# Mutational analysis of a nanobody designed against SarZ

The nanobody (VHH, 123 residues) covered a largely helical surface of the HTH-type transcriptional regulator SarZ from Bacilli, where hydrophobic side chains lay among acidic and other polar ones. All structures were computed rather than measured, so every effect on binding should be read as a prediction.

Target sequence: MDTNTRILEEQLCFSVYNASKQFTKLYREALEPFQLTYPQYIALLVLWEVEEQTVSELGKRLALDSGTLTPMLKRMEHLGYVTRSRHPEDERRVYIRLTEKAIKIQPDVLKSVDNCLQLLDFAELDYTQLLTKIQSLTKQLGGIENEKII

Starting nanobody: EVQLVESGGGVVQPGRSLRLSCAASGFFLLLYAAHWVRQAPGKGLEWIGNIRLLGTTDYNPSLKSLVTISRDDSTNTLYLQMNSLRAEDTAIYYCARSYGPPRRGDFRYFDYWGKGTLVTVSS

The predicted pose of the binder on its target:
């Protein structure tokens, strides 16, 4: 038996990896009735806040490049959740807008997610403190990438 | 069961500040738009502002300099900070939840309301 199995479970990077996998599983279950993936749900979260924005603006908000974002939006358009339209005077500017279908499903999608999250005790987790620590970790890790170690 | 319970109302002197709370249960505030609305005696509903699921706030332009809305997701509580209170701020203050695209003062999309807390601004 490899004694490193217990050491691995005590590693921060492995704990974050496992937590991420458990969130993905939870959201997959919550979103399956709507044929939504987690990234598509996150895109809808942004669009439910702001009814229209450019693909470029949405990409920045989601931290997604165009290679990931464009196929995702095409599938969401096929599912009837969004429409894409080009700016009349600048065809490189593409606007994303919610459809009536996407607006109408919001209460049901959010209720499904809410029901799954009810399994967590946010007071015991200290949600605000936990979120702050994770955001700080994410920022520090992103800073390493931007510095390009040579 | 979805519930919204306001607290922190009472009698306050003009020029003072007051913070109202709204405890939510049966749902997570961070997943919805949450609003503060008030009703002065003999008047209609006046939308104060909201905080939306991604944390962005929006305010009634006439009140923007006087109020701040915040949310504590660890306690699932919505707050309204009011400053420089005047007699015209005397009202019942409600918290409410909405769905759909955020809309100022379009109460048709507000599905759950608290019972309200009375604020009286009096010398």
């Amino acid at each position: 038996m490899d004694t490193n199995t217990r050491i691995l479970e005590e590693q921060l990077c492995f704990s974050v990896y496992n937590a991420s996998k458990q969130f993905t599983k939870l959201y997959r279950e919550a979103l399956e009735p709507f044929q939504l993936t987690y990234p598509q749900y996150i895109a809808l979260l942004v669009l439910w806040e702001v009814e229209e924005q450019t693909v470029s603006e949405l990409g920045k908000r989601l931290a997604l490049d165009s290679g990931t974002l464009t196929p995702m939006l095409k599938r969401m358009e096929h599912l009837g959740y969004v429409t894409r339209s080009r700016h009349p005077e600048d065809e490189r500017r593409v606007y994303i807008r919610l459809t009536e279908k996407a607006i109408k499903i919001q209460p049901d999608v959010l209720k499904s997610v809410d029901n799954c999250l009810q399994l967590l005790d946010f007071a015991e987790l200290d949600y605000t403190q936990l979120l702050t620590k994770i955001q700080s970790l994410t920022k520090q890790l992103g800073g390493i990438e931007n510095e390009k170690i040579i | 069961e979805v519930q919204l319970v306001e607290s922190g109302g009472g009698v306050v002197q003009p020029g003072r500040s007051l913070r109202l709370s709204c405890a939510a249960s049966g749902f997570f505030l961070l997943l919805y738009a949450a609003h503060w609305v008030r009703q002065a005696p003999g008047k209609g509903l006046e939308w104060i502002g909201n905080i939306r699921l991604l944390g962005t706030t929006d305010y009634n332009p006439s009140l923007k300099s006087l109020v701040t809305i915040s949310r504590d997701d660890s306690t699932n509580t919505l707050y309204l900070q009011m400053n420089s209170l005047r007699a015209e701020d005397t009202a019942i203050y409600y918290c409410a939840r909405s769905y759909g695209p955020p809309r100022r003062g379009d109460f048709r999309y507000f599905d759950y309301w608290g019972k309200g807390t009375l604020v009286t601004v009096s010398s």

Residues were numbered sequentially along each chain, not by an antibody scheme. Every mutation was made in the nanobody, on the best design so far, termed the reference. The starting design was the first reference.

1. F28I replaced a CDR1 phenylalanine that lay against target L117, Q118 and F122 and hydrogen-bonded through its backbone to target D114. In the prediction, F28I appeared highly detrimental to binding. The mutant could not be placed reliably on SarZ, and the contacts did not explain why an exchange of hydrophobic residues cost the starting design so much.

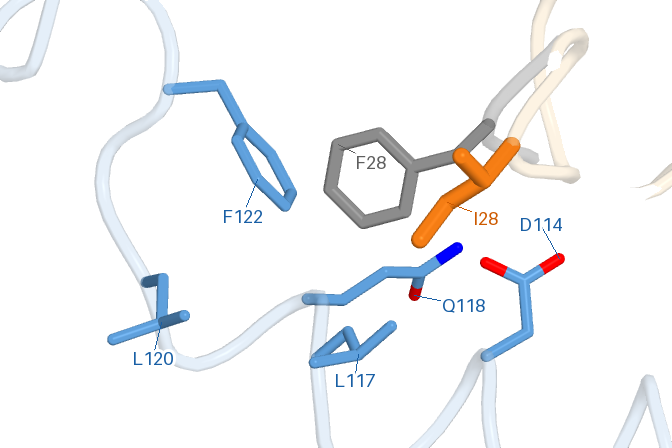
F28I with target D114, L117, Q118 and F122, showing the old side chain in gray, the new one in orange and target residues in blue. In every panel, a dashed line is a polar contact in that particular model; the text counts only contacts that most of the models share.

2. L30F enlarged a CDR1 leucine that touched target F122 and Y127. Under L30F, the predicted interface became neither appreciably stronger nor weaker, and the reference was retained. The ring contacted target L117 and F122 but not Y127, and binder S74 lost its hydrogen bond to target D126. The gain and losses may have roughly cancelled.

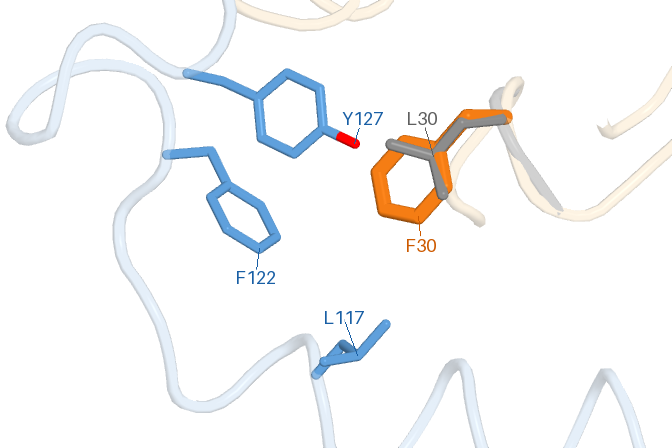
L30F with target L117, F122 and Y127.

3. F28Y added a hydroxyl to the ring resting on target L117, Q118 and F122. Carrying F28Y, the binder was predicted to bind far worse than the reference. No dependable complex emerged. A hydroxyl is costly to bury without a partner and may have suited this largely nonpolar patch poorly.

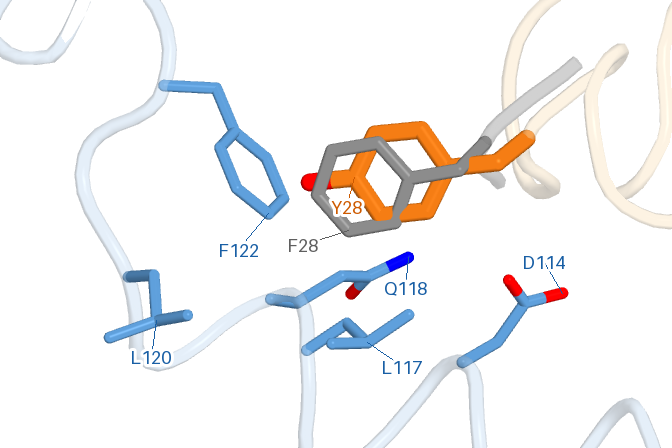
F28Y with target D114, L117, Q118 and F122.

4. F28P put proline at the same position, whose backbone bonded to target D114. The mutant's modelled binding fell far short of the reference's, and its placement was uncertain. Proline lacks an amide hydrogen and restricts the backbone, so it may have both removed that bond and distorted CDR1.

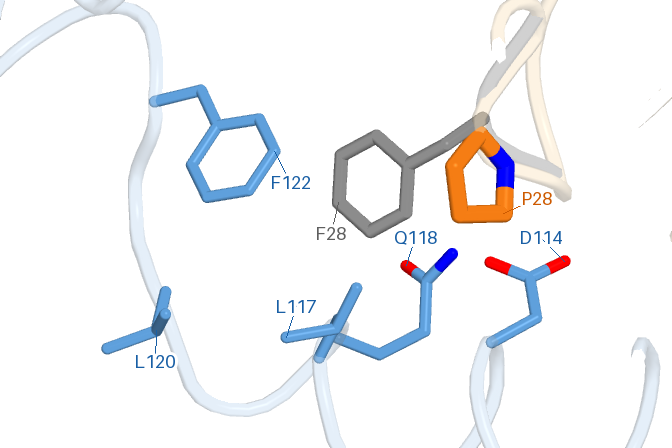
F28P laid onto the reference pose, with target D114, L117, Q118 and F122.

5. P101L changed a CDR3 proline that contacted target E51 and I103. Compared with the reference, the mutant was predicted to bind more weakly. Its contacts could not be assigned with confidence. Because leucine is also nonpolar, the loss may have reflected proline's role in shaping the loop.

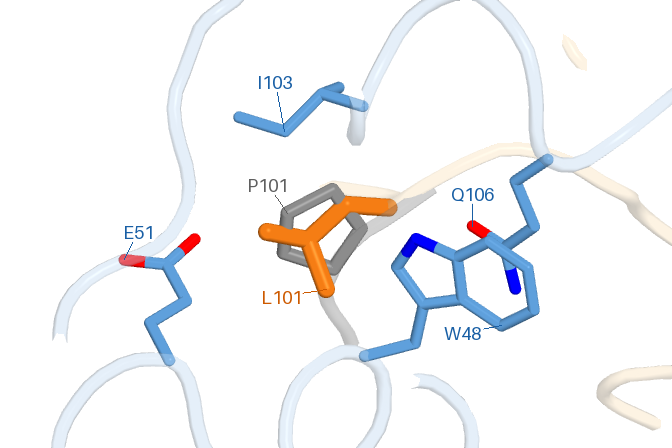
P101L with target W48, E51, I103 and Q106.

6. F27R placed a positive charge at a CDR1 position that only grazed target D114 and Q118. With F27R, the complex was expected to be less stable. The binder shifted, and R27 formed a salt bridge with target D114, bonded to the backbone of target L117 and lay against target L117, Q118 and F122. Although further contacts appeared elsewhere, binder F28 lost its hold on target D114, L117 and Q118. Arginine thus seemed to displace its neighbour without making up for it.

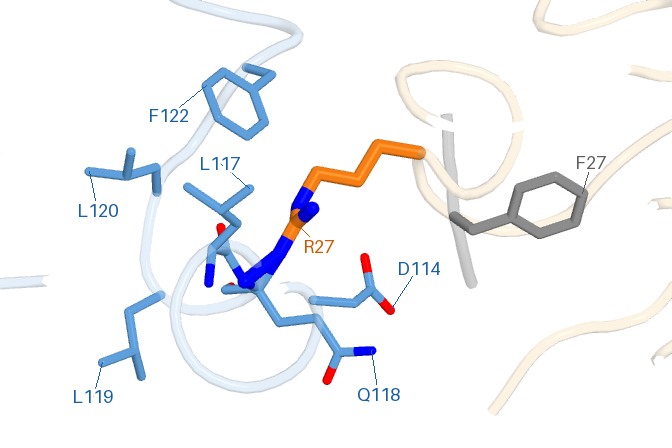
F27R with target D114, L117, Q118 and F122, the reference laid onto the new pose.

7. L54M altered a CDR2 leucine that sat against target L45, V46 and E49. Computationally, L54M appeared strongly detrimental to binding, and no reliable binding mode was found. Methionine is hydrophobic but longer and more flexible, which suggested that leucine's branched shape mattered.

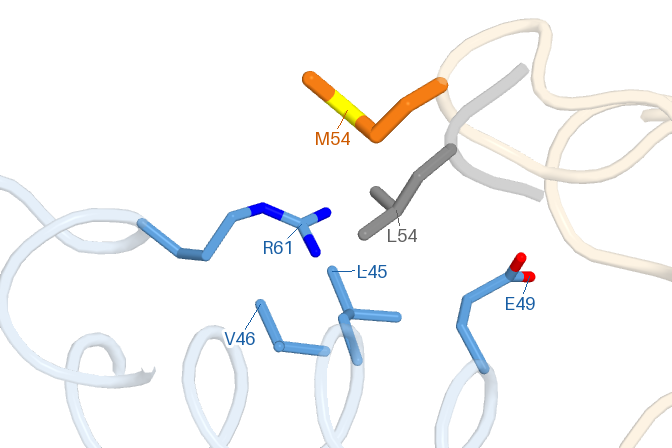
L54M laid onto the reference pose, with target L45, V46 and E49.

8. L53N substituted an amide for the adjacent leucine, which touched target L45 and E49. Under L53N, the predicted interface became much weaker. The mutant's position on SarZ remained unresolved. Asparagine is close to leucine in size but polar, and was probably a poor partner for target L45.

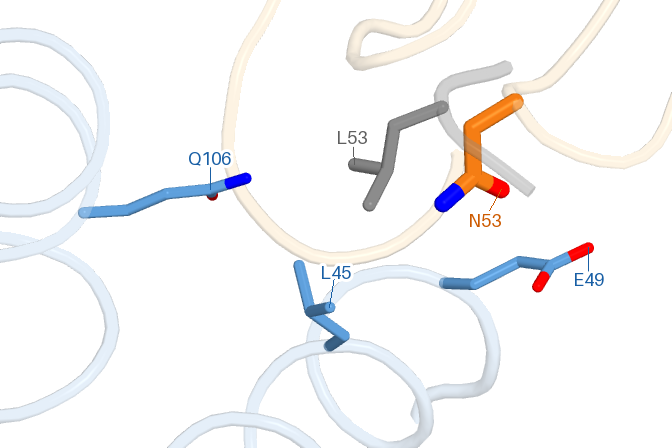
L53N with target L45, E49 and Q106.

9. L54H introduced an imidazole where leucine met target L45, V46 and E49. Carrying L54H, the binder was expected to bind far worse than the reference. Modelling gave no trustworthy arrangement. The flat, polar ring may have fitted the aliphatic target residues less well than leucine.

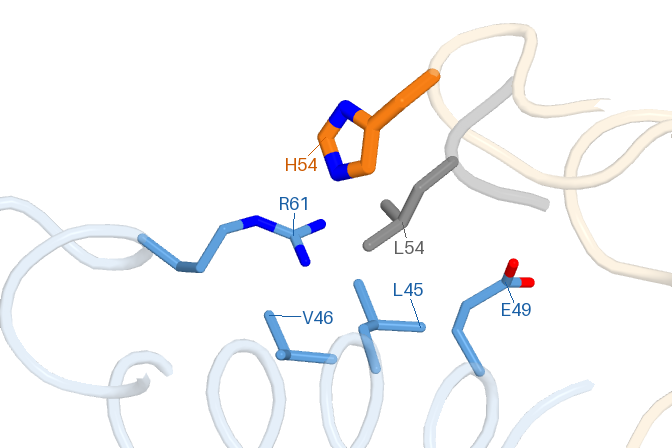
L54H laid onto the reference pose, with target L45, V46 and E49.

10. L53G removed the side chain that contacted target L45 and E49. The mutant underperformed the reference in predicted binding. The nanobody moved, leaving G53 only brushing target T128. Binder L31 traded target V113 and D114 for Y127, while binder Y32 gained a hydrogen bond to target D114. The leucine had probably helped to fix the binder's orientation.

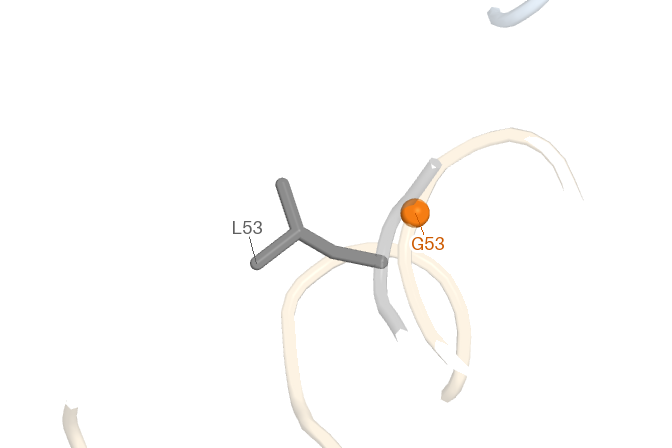
L53G, with the reference laid onto the new pose and no target residue near enough to draw.

11. L54D put a carboxylate in place of the leucine beside target L45, V46 and E49. Against the reference, the mutant was computed to bind far more weakly. It could not be positioned with confidence. Lost hydrophobic contact and repulsion from target E49 were both plausible causes.

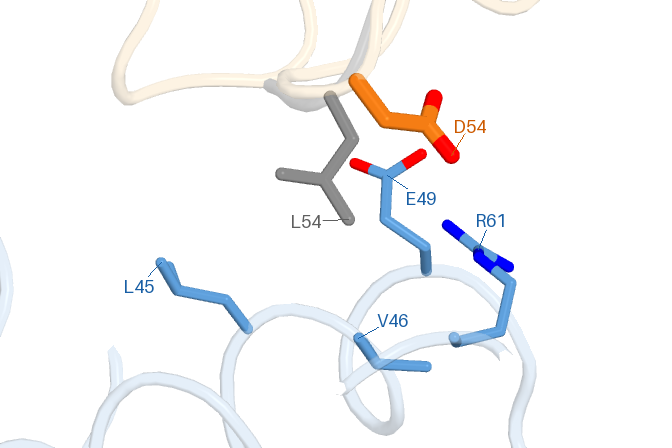
L54D laid onto the reference pose, with target L45, V46 and E49.

12. L30P replaced the CDR1 leucine lying on target F122 and Y127. Once the binder acquired L30P, the complex was predicted to be much less stable, and its geometry was uncertain. Since phenylalanine had been tolerated here, proline's backbone constraint or shorter reach was the likely problem.

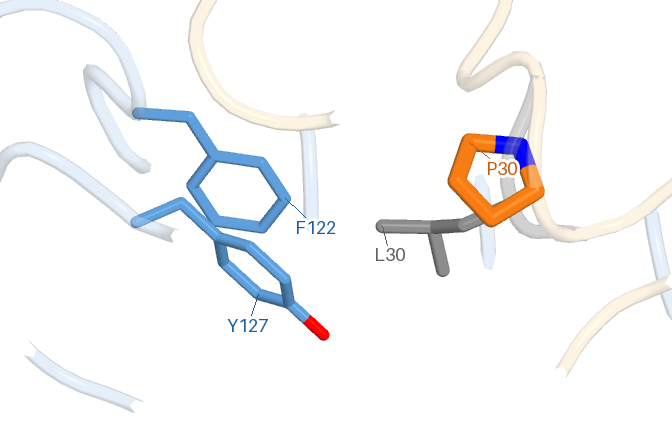
L30P laid onto the reference pose, with target F122 and Y127.

13. G100V added a side chain to a CDR3 glycine whose backbone hydrogen-bonded to target Q106. In the prediction, G100V appeared beneficial to binding, and the mutant became the reference. Valine kept the bond and reached target W48 and E49. Binder Y32 gained a hydrogen bond to target D114, and binder Y99 met target L110. Meanwhile, binder L54 left target V46 and E49, and binder P101 left target I103. Nonpolar contact with the tryptophan, perhaps aided by a stiffer loop, apparently helped to outweigh these losses.

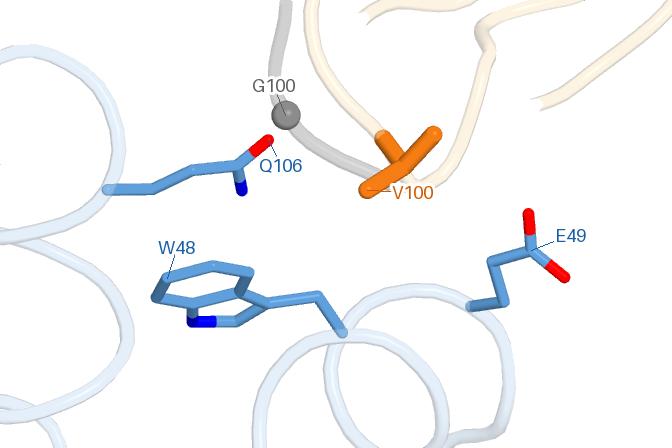
G100V with target W48, E49 and Q106, the earlier binder laid onto the new pose.

14. F28I was made in the G100V reference, where the phenylalanine still touched target L117, Q118 and F122 and bonded through its backbone to target D114. Under F28I, the predicted interface became stronger, and F28I/G100V became the reference. Isoleucine preserved these interactions and also pressed against target D114, as did binder Y32, while the backbone of binder G26 bonded to target Q118. The smaller, branched residue may have let CDR1 settle closer. The contrast with mutant 1 showed that the benefit depended on G100V, possibly because a better-anchored CDR3 held the binder in place.

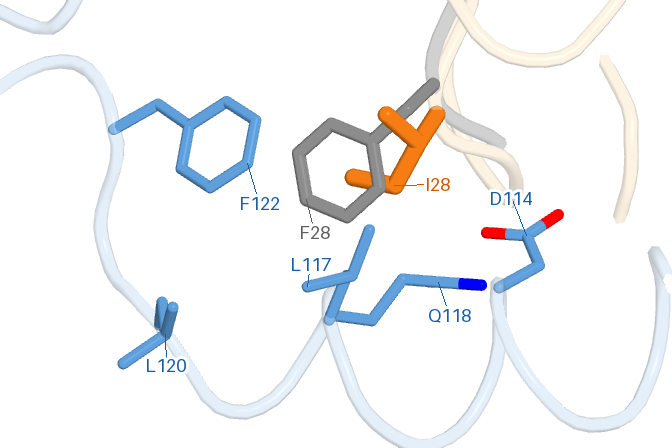
F28I with target D114, L117, Q118 and F122.

15. T56R changed a CDR2 threonine that had no consistent contact with SarZ. Carrying T56R, the binder was predicted to bind far worse than the reference. No credible complex was obtained, and the contacts offered no explanation. Arginine's bulk or charge may have disturbed the edge of the interface.

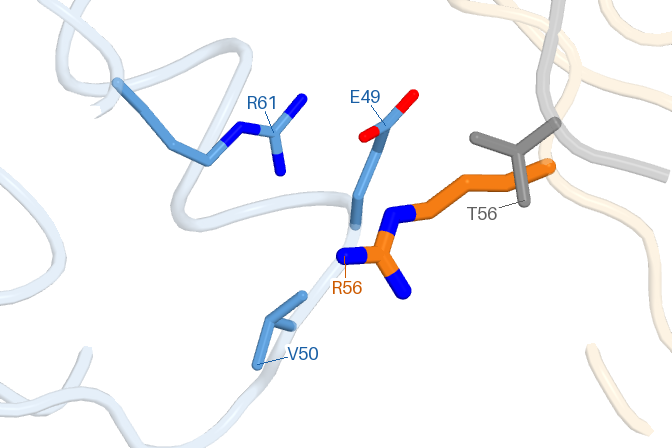
T56R with target E49, V50 and R61.

16. Y32Q replaced the CDR1 tyrosine that lay against target L110 and D114 and hydrogen-bonded to the latter. The mutant's computed binding fell far below that of the reference, with no well-defined placement. Glutamine can donate hydrogen bonds, but probably lacked the reach and flat packing surface of tyrosine.

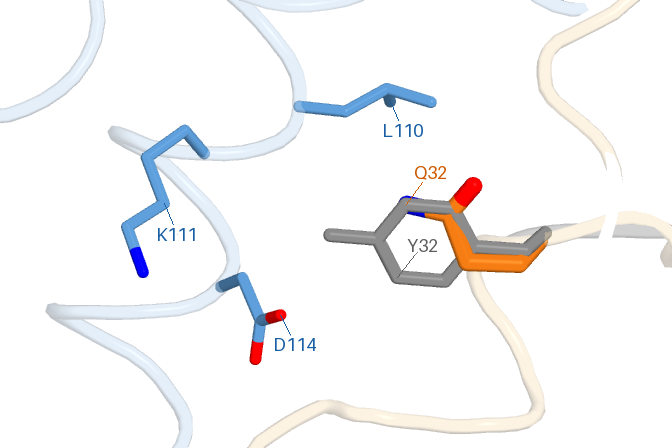
Y32Q laid onto the reference pose, with target L110, K111 and D114.

17. Y32F removed only the hydroxyl from the same tyrosine, the partner of target L110 and D114. Relative to the reference, the mutant was predicted to bind far more weakly. Its contacts could not be established, but the result suggested that the ring was insufficient without the hydrogen bond to target D114.

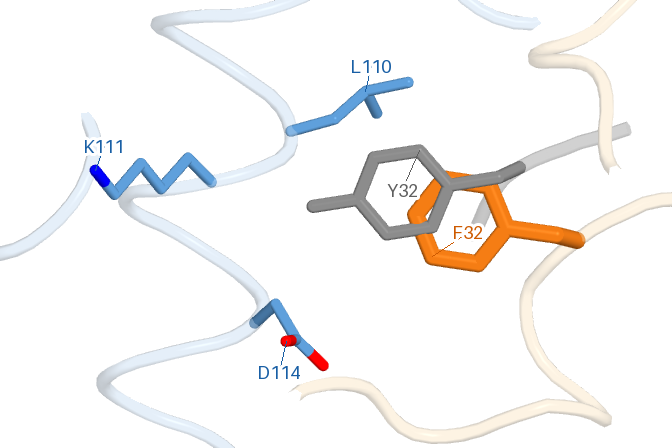
Y32F with target L110, K111 and D114.

The best design overall was F28I/G100V, which had a confidently modelled interface and was predicted to bind far better than the starting nanobody.

Final nanobody: EVQLVESGGGVVQPGRSLRLSCAASGFILLLYAAHWVRQAPGKGLEWIGNIRLLGTTDYNPSLKSLVTISRDDSTNTLYLQMNSLRAEDTAIYYCARSYVPPRRGDFRYFDYWGKGTLVTVSS

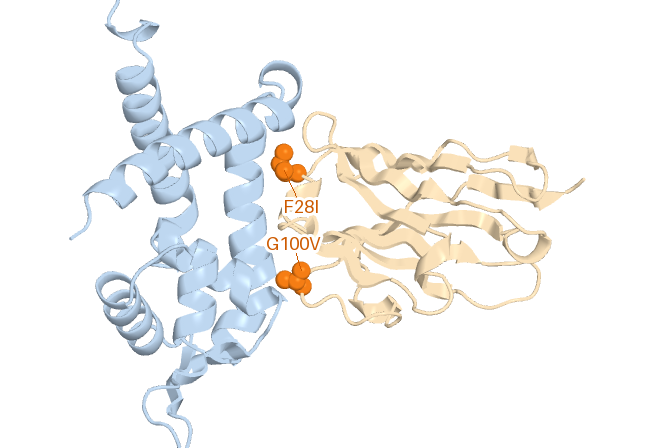
The final complex, with SarZ in pale blue, the nanobody in pale orange and its I28 and V100 side chains as orange spheres.

The predictions favored a hydrophobic CDR1 laid along the target from L110 to Y127 and secured by hydrogen bonds to target D114. Binder position 32 called for tyrosine, apparently for both its ring and its hydroxyl. Position 28 called for a nonpolar residue with a free backbone amide, with isoleucine preferred only alongside V100. Position 30 accepted leucine or phenylalanine. In CDR3, valine at position 100 supplied a compact nonpolar contact with target W48 and E49 while keeping the backbone bond to target Q106. In CDR2, leucine at position 53 suited target L45.

Other contacts in the final model went untested. Binder L31 lay on target V113, D114 and L117, binder R52 formed a salt bridge with target E49, and binder Y99 covered target Q106, P107 and L110. Framework D73 and S74 of the binder engaged the region of target A123, Y127 and T128.

The predictions disfavored proline at binder positions 28 and 30, tyrosine at 28, arginine at 27 or 56, and asparagine or glycine at 53. They also disfavored every replacement tried for binder L54 and P101, although these were tested only before G100V and neither residue was among the final contacts. As F28I showed, a preference found in one background could reverse in another.